User: What surface does this nanobody cover on its target, the malonate decarboxylase acyl carrier protein from Lentisphaerota?

Target: MEHLEYEFREAGGETKARQSYVLTGVVASGNLEVLMQPKNLEGGCRFVIDTAAKGFAASWQAVLMDFMARFRPANLLVEINDHAASPAVVSLRLDQAYELLTGK

Starting binder: EVQLVESGGGLVQPGGSLRLSCTTSTSLSSHTIIGWYRQAPGKQRELVASINNQGYILYADSMKGRFTISRDNARNTVFLEMNNLTTEDTAVYYCNALDRLTLDDFEQYWGQGTQVTVSS

Folding the sequences together gives this model.
Amino acid sequence: MEHLEYEFREAGGETKARQSYVLTGVVASGNLEVLMQPKNLEGGCRFVIDTAAKGFAASWQAVLMDFMARFRPANLLVEINDHAASPAVVSLRLDQAYELLTGK
Amino acid sequence: EVQLVESGGGLVQPGGSLRLSCTTSTSLSSHTIIGWYRQAPGKQRELVASINNQGYILYADSMKGRFTISRDNARNTVFLEMNNLTTEDTAVYYCNALDRLTLDDFEQYWGQGTQVTVSS
Repeated sequence: MEHLEYEFREAGGETKARQSYVLTGVVASGNLEVLMQPKNLEGGCRFVIDTAAKGFAASWQAVLMDFMARFRPANLLVEINDHAASPAVVSLRLDQAYELLTGK
Repeated sequence: EVQLVESGGGLVQPGGSLRLSCTTSTSLSSHTIIGWYRQAPGKQRELVASINNQGYILYADSMKGRFTISRDNARNTVFLEMNNLTTEDTAVYYCNALDRLTLDDFEQYWGQGTQVTVSS
């Protein structure tokens, strides 16, 4: 089990949430649970990750940067409970959560 | 193949500052992530900060705003400015280049590391 906390401090995006939070996915083998909610982070975003897999910091960086590039979110707190999901599944769950949060 | 050379490490007193440099052997694609990691004796290597050519910057929360990463594309160099150093920042600092080849496949290159020692 590994705990990671990452932040993006760069401002410039915008998130127009339609709900106070969304919870997607499940904590099961090869999957993850994502809790995503607006938070005043001075335009930034914060990711809190609890994962059953160790040694994948590089994968998390790449997945999170791709998510940021796709949606340019702001003031977003994302809490992830991962049970060894692949990077592709992580990206899918993040996209699902963001689309639900914003109504798209 | 990308080669990475770190420099700027050394001995500094608590409260001091250092600037680390990572120079790459060639210019990098817009999607390549350059990251700084550190490894203290007896601890696992941990991410400090990373940046890509699109301007996205990620920090590990444990750095508490004391570190700043930046890039000089003309010189193929990424910098880590470290301020208000404490003895707990003593570690070997490594530069890493990361490319995402597919959704599930990545390629990494590591530098040899530069020692930072914070001691009174």

Expert: It covers a helical face, the neighbouring strand edge and a patch around target Ala88. Every structure here, like every gain, loss or tie, is computed rather than measured. Numbering is sequential along each chain, not by an antibody scheme, and residues are the binder's unless called the target's.

User: Would Asn52→Ser + Leu103→Pro strengthen the binder's grip?

Expert: No, predicted binding stays roughly level. Ser52 still meets target Met65, and Pro103 still meets target Ala88. Elsewhere, new packing may offset two lost backbone hydrogen bonds. The start remains the best design so far.

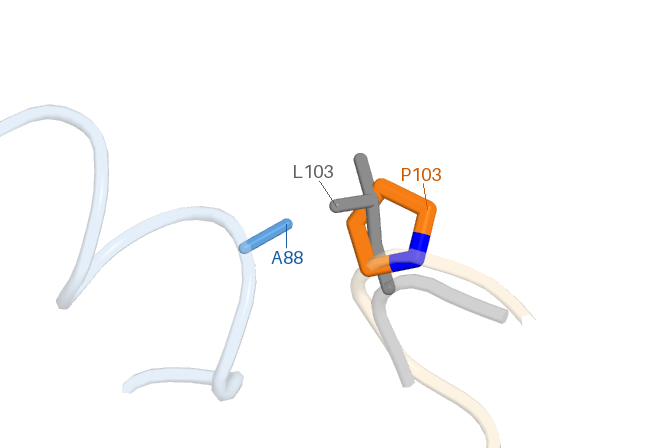
Leu103→Pro beside target Ala88, with the old side chain gray, the new one orange and target residues blue. Dashes in these pictures mark polar contacts in a single prediction; the text counts only contacts that most of the models share.

User: Does Tyr56→Arg + Tyr59→Arg + Leu98→Phe + Arg100→Glu reduce affinity?

Expert: Yes, predicted affinity drops sharply, and no reliable bound arrangement emerges. Arg100 originally forms a salt bridge with target Asp66, which glutamate would probably repel, but any of the four edits could contribute.

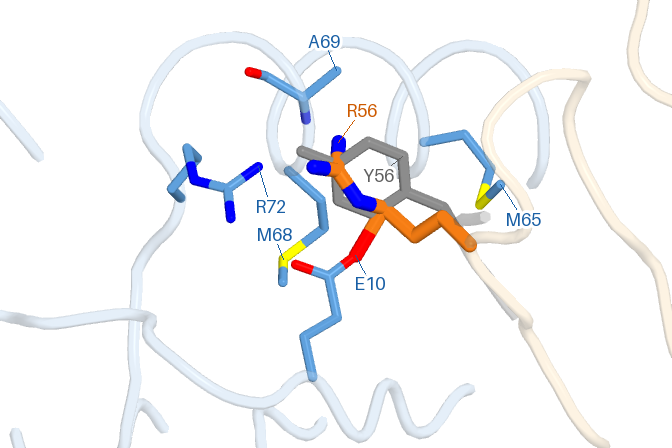
Tyr56→Arg with target Met65, Met68, Ala69 and Arg72.

User: Up, down or flat: how does Tyr59→Lys + Gln108→Ile affect binding?

Expert: Far down, in the prediction. Lys59 keeps the backbone hydrogen bond to target Glu7 but loses tyrosine's packing on target Arg9, perhaps through like-charge repulsion. Asp61 also loses its hold on target Glu5 and Arg46. Position 108 only grazes the target either way.

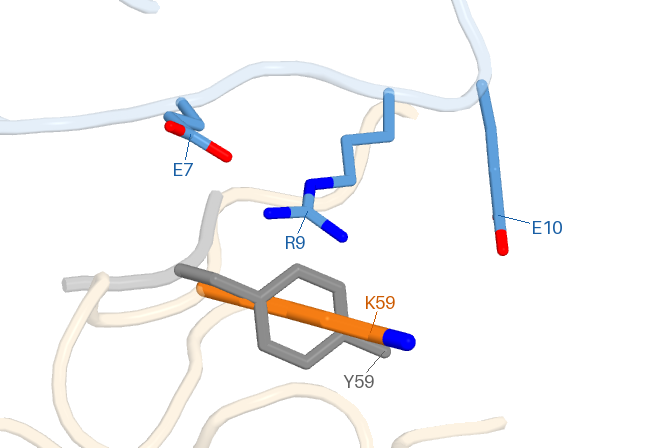
Tyr59→Lys with target Glu7, Arg9 and Glu10.

User: Does Tyr56→Leu + Leu103→Gly hurt or help?

Expert: It helps predicted binding, giving a new best design so far. In CDR2, Leu56 gives up tyrosine's contacts with target Ala69 and Arg72, keeps target Met68, and gains target Phe8 and Met65. That hydrophobic patch plausibly suits leucine. Gly103 leaves target Ala88, though its separate effect is unknown.

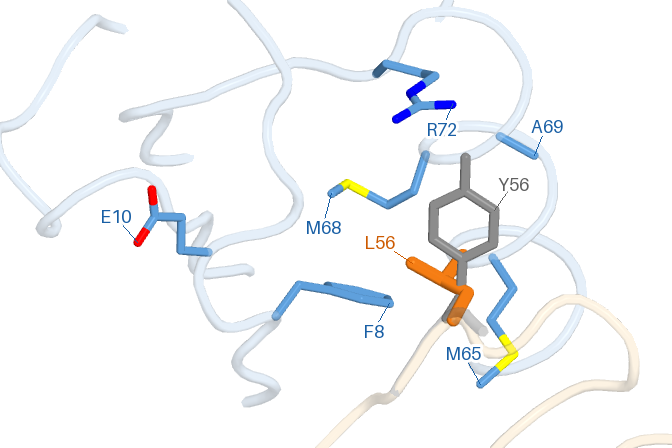
Tyr56→Leu with target Phe8, Met65, Met68 and Arg72.

User: With Leu58→Tyr + Arg100→Tyr, would the binder hold on more firmly?

Expert: No, far less firmly in the model, which cannot place it convincingly. Tyrosine may crowd Leu58's site against target Tyr6, Phe8 and Gln61, and it lacks Arg100's charge for pairing with target Asp66.

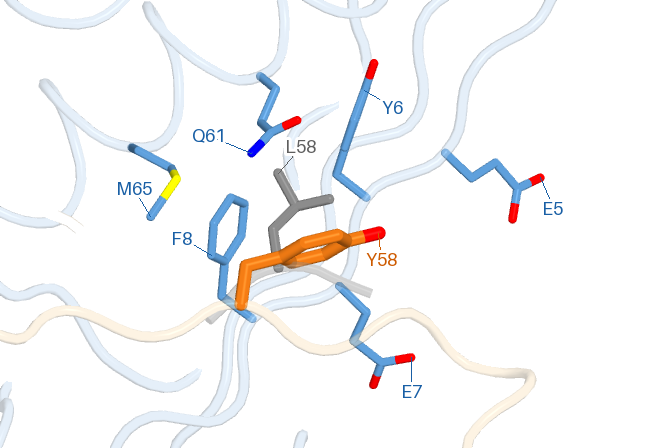
Leu58→Tyr with target Tyr6, Phe8 and Gln61.

User: Would Leu58→Phe + Arg100→Met strengthen the grip?

Expert: No, the predicted grip is much weaker. Phe58 keeps leucine's partners, while Met100 trades the salt bridge for packing on target Ala62. The missing charge is the likelier cause, although the ring may also fit poorly.

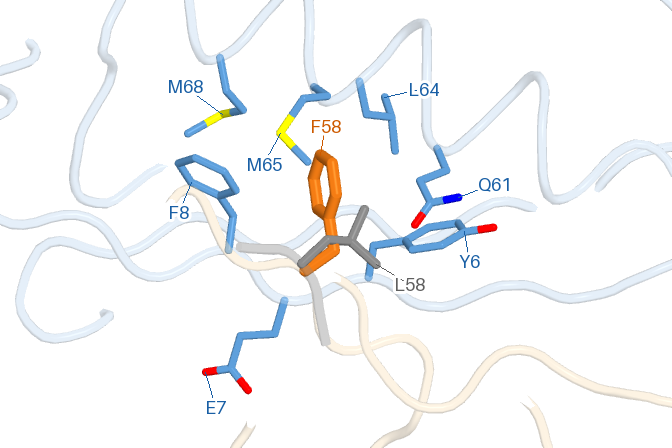
Leu58→Phe with target Tyr6, Phe8, Gln61 and Met65.

User: Does Ile33→Leu + Leu58→Met reduce affinity?

Expert: No, computed affinity is about the same. Flexible Met58 keeps leucine's contacts and adds target Met65. Leu33, in CDR1, loses target Ala62, and Ser50 loses its hydrogen bond to target Gln61. These changes may cancel, and neither edit is carried forward.

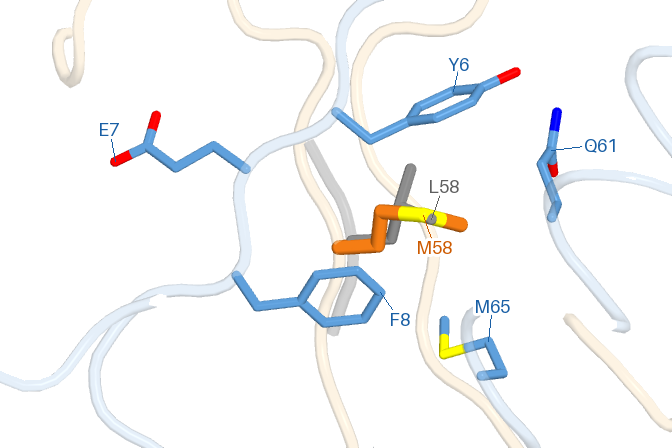
Leu58→Met with target Tyr6, Phe8, Gln61 and Met65.

User: Up, down or flat for Ile34→Val + Asn52→Ser + Leu58→Met + Gly103→Pro?

Expert: Up, by prediction, and all four join the best design so far. Pro103 restores packing on target Ala88 and may stiffen CDR3. Met58 keeps leucine's partners, Ser52 eases away from target Met65, and position 34 still makes no lasting contact. No single edit can take the credit.

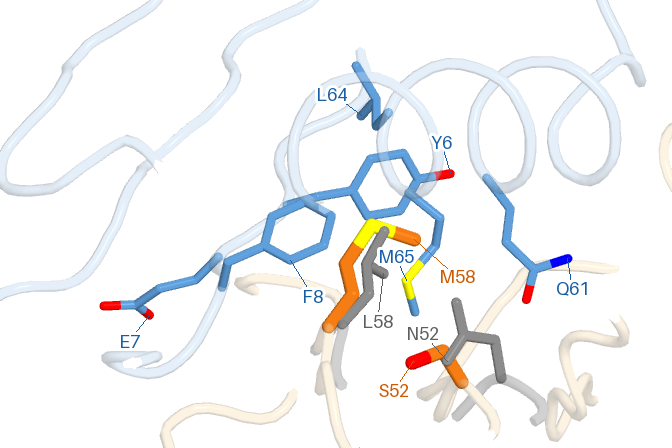
Leu58→Met and Asn52→Ser with target Tyr6, Phe8, Gln61 and Met65.

User: Does Leu56→Ile + Met58→Val + Leu98→Ile + Asp104→Ser hurt or help?

Expert: It hurts predicted binding badly. Ile56 gains neighbours, but Val58 trades target Gln61 for Met65, Ile98 loses its packing on target Ala58 and Ala62, and Ser104 loses the hydrogen bond to target Ala88's backbone. Side chains that branch near the backbone may fit these sites less well.

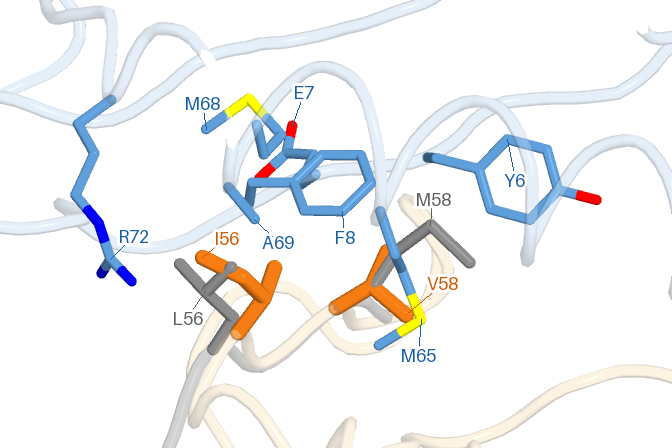
Leu56→Ile and Met58→Val with target Tyr6, Phe8, Met65 and Met68.

User: Would the binder hold more firmly with Ile33→Tyr + Gly35→Gln?

Expert: No, the modelled hold is far looser. Gln35 adds a hydrogen bond to target Gln61, but positions 33 and 50 stop packing on that residue. Two larger side chains may crowd the helix.

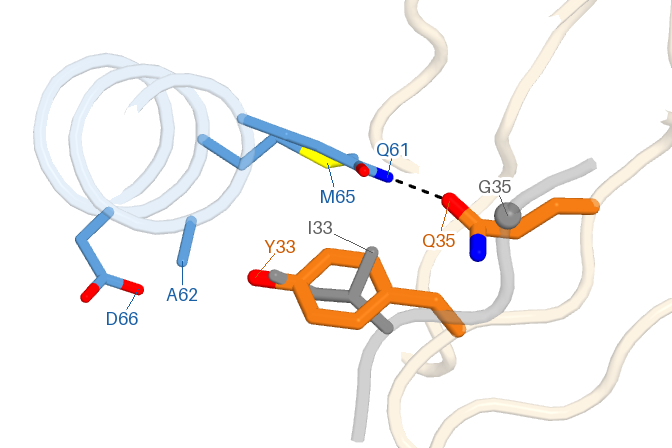
Ile33→Tyr and Gly35→Gln with target Gln61, Ala62 and Met65.

User: Would Asn53→Arg + Leu56→Ile strengthen the grip?

Expert: No, it is predicted to weaken greatly. Position 53 has no stable contact before or after. Ile56 swaps target Ala69 for Phe8 and Met65, while Leu47 and Ser50 stop packing on target Gln61. The binder may sit differently, but the contacts don't readily explain so large a drop.

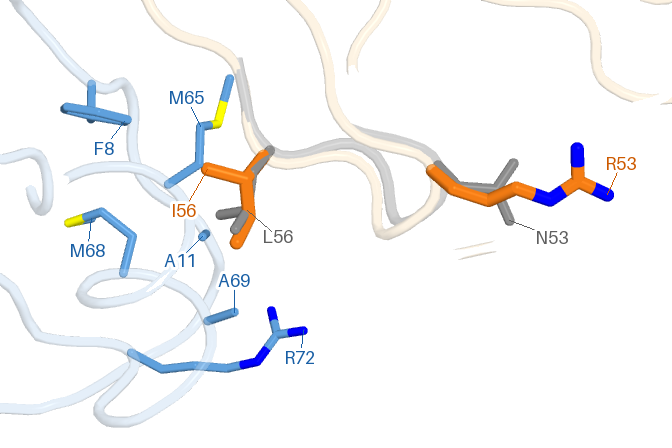
Leu56→Ile and Asn53→Arg with target Phe8, Met65, Met68 and Ala69.

User: Does Arg100→Asn + Phe106→Thr reduce affinity?

Expert: Yes, it lowers predicted affinity. Asn100 loses the salt bridge to target Asp66 and hydrogen bonds to target Ser91 and Pro87's backbone. Thr106 loses the ring's packing on target Ser59, Ala62 and Pro87. Both replacements seem too short for these CDR3 contacts.

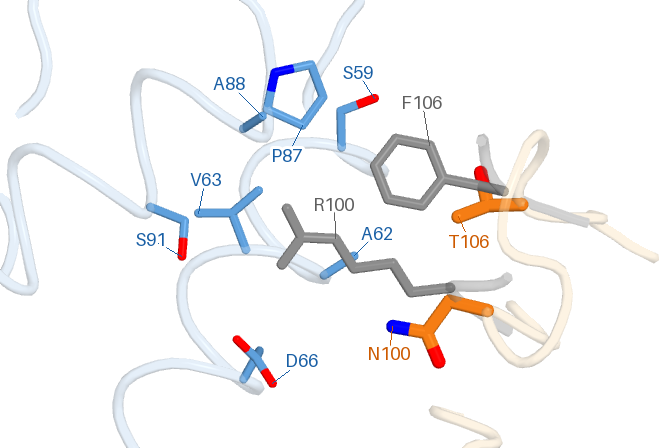
Arg100→Asn and Phe106→Thr with target Ser59, Asp66, Pro87 and Ser91.

User: Up, down or flat for Ile51→Leu + Tyr59→Ile + Asn96→Ser + Asp104→Ser?

Expert: Steeply down, as computed. Ser104 again loses the bond to target Ala88. Ile59 keeps its backbone bond to target Glu7 but stops packing on target Arg9. Positions 51 and 96 have only glancing contacts to begin with, though Ser50 lets go of target Gln61. The blame can't be divided.

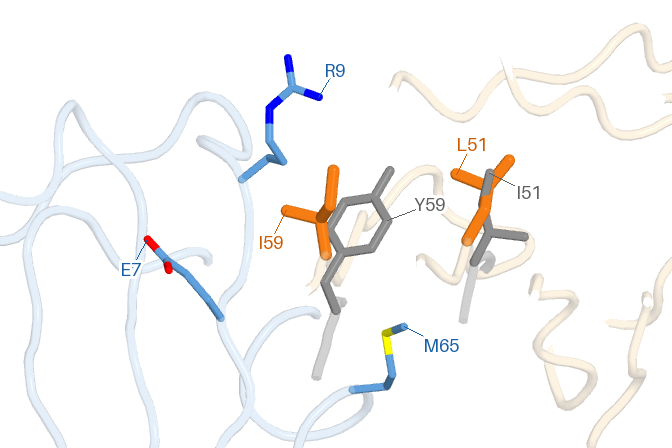
Tyr59→Ile and Ile51→Leu with target Glu7, Arg9 and Met65.

User: Does Pro103→Asp + Asp104→Glu hurt or help?

Expert: It hurts, according to the prediction. Glu104 keeps the hydrogen bond to target Ala88, but neither position packs on that alanine any longer. Its small nonpolar surface probably suits proline better than a carboxylate.

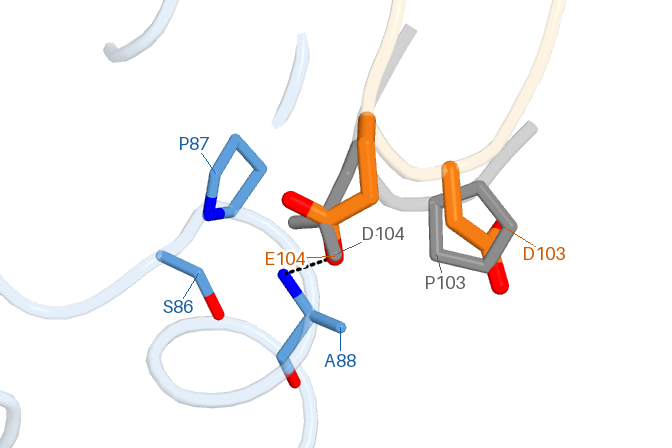
Asp104→Glu and Pro103→Asp with target Ser86, Pro87 and Ala88.

User: With Ser50→Ala + Tyr59→Ile, would it hold more firmly?

Expert: Yes, the predicted hold is firmer, making this the best design so far. Ala50 packs on target Gln61 without serine's hydrogen bond. Ile59 shifts its packing from target Arg9 to Glu7 and keeps the backbone bond. Leu56 gains target Phe8 and Met58 gains target Met65, suggesting a snugger fit. Ile59 alone evidently doesn't account for its earlier design's drop.

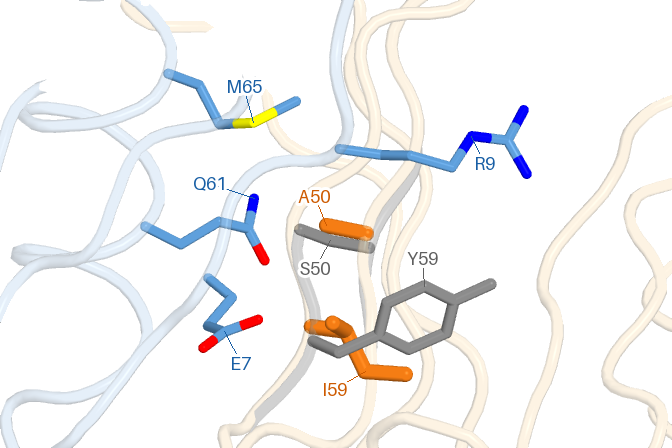
Tyr59→Ile and Ser50→Ala with target Glu7, Arg9, Gln61 and Met65.

User: Would Ala50→Ser + Ser52→Gln strengthen the grip?

Expert: No, the computed grip weakens sharply. Ser50 regains its hydrogen bond to target Gln61, and Gln52 packs on target Met65, which serine only brushes. Yet Tyr37 loses target Ala57 and Ala58, and Leu56 loses target Phe8. The longer glutamine may nudge the binder out of place.

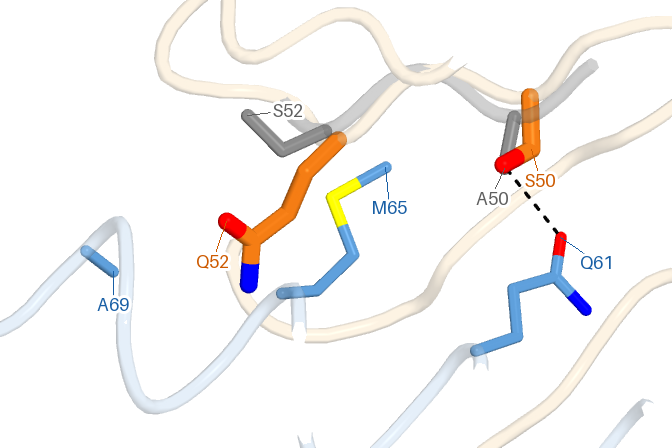
Ala50→Ser and Ser52→Gln with target Gln61, Met65 and Ala69.

User: Which design is best overall?

Expert: The one carrying Ile34→Val + Ser50→Ala + Asn52→Ser + Tyr56→Leu + Leu58→Met + Tyr59→Ile + Leu103→Pro, which is predicted to bind far better than the start.

Final binder: EVQLVESGGGLVQPGGSLRLSCTTSTSLSSHTIVGWYRQAPGKQRELVAAISNQGLIMIADSMKGRFTISRDNARNTVFLEMNNLTTEDTAVYYCNALDRLTPDDFEQYWGQGTQVTVSS

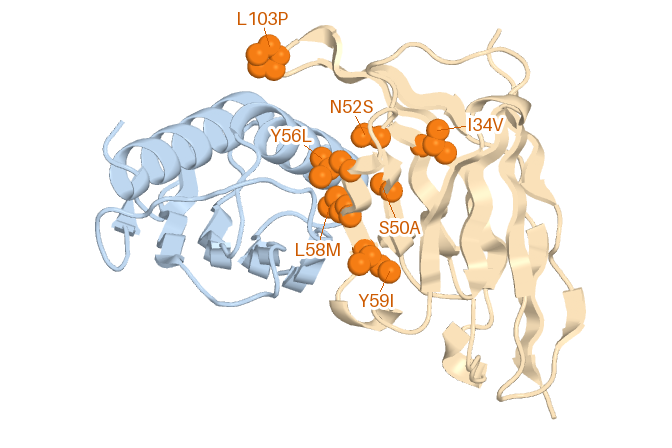
The whole final complex, target pale blue and binder pale orange, with side chains that differ from the start as orange spheres.

User: What does this target want from a binder?

Expert: The predictions favor nonaromatic hydrophobic side chains, Leu56 and Met58, against target Tyr6, Phe8, Met65 and Met68, with small residues at 50 and 52. Positions 57, 59 and 61 pair their backbones with target Arg9, Glu7 and Glu5, while framework Tyr37 and Leu47 meet target Gln61.

In CDR3, they favor a long, positive Arg100 for target Asp66, hydrophobic Leu98 and Phe106 on the helix, and Pro103 with hydrogen-bonding Asp104 at target Ala88.

They disfavor replacing Arg100 or Asp104, added bulk at 33 and 35, positive charge at 59, isoleucine at 56 and rings at 58, although each warning comes from edits made in combination.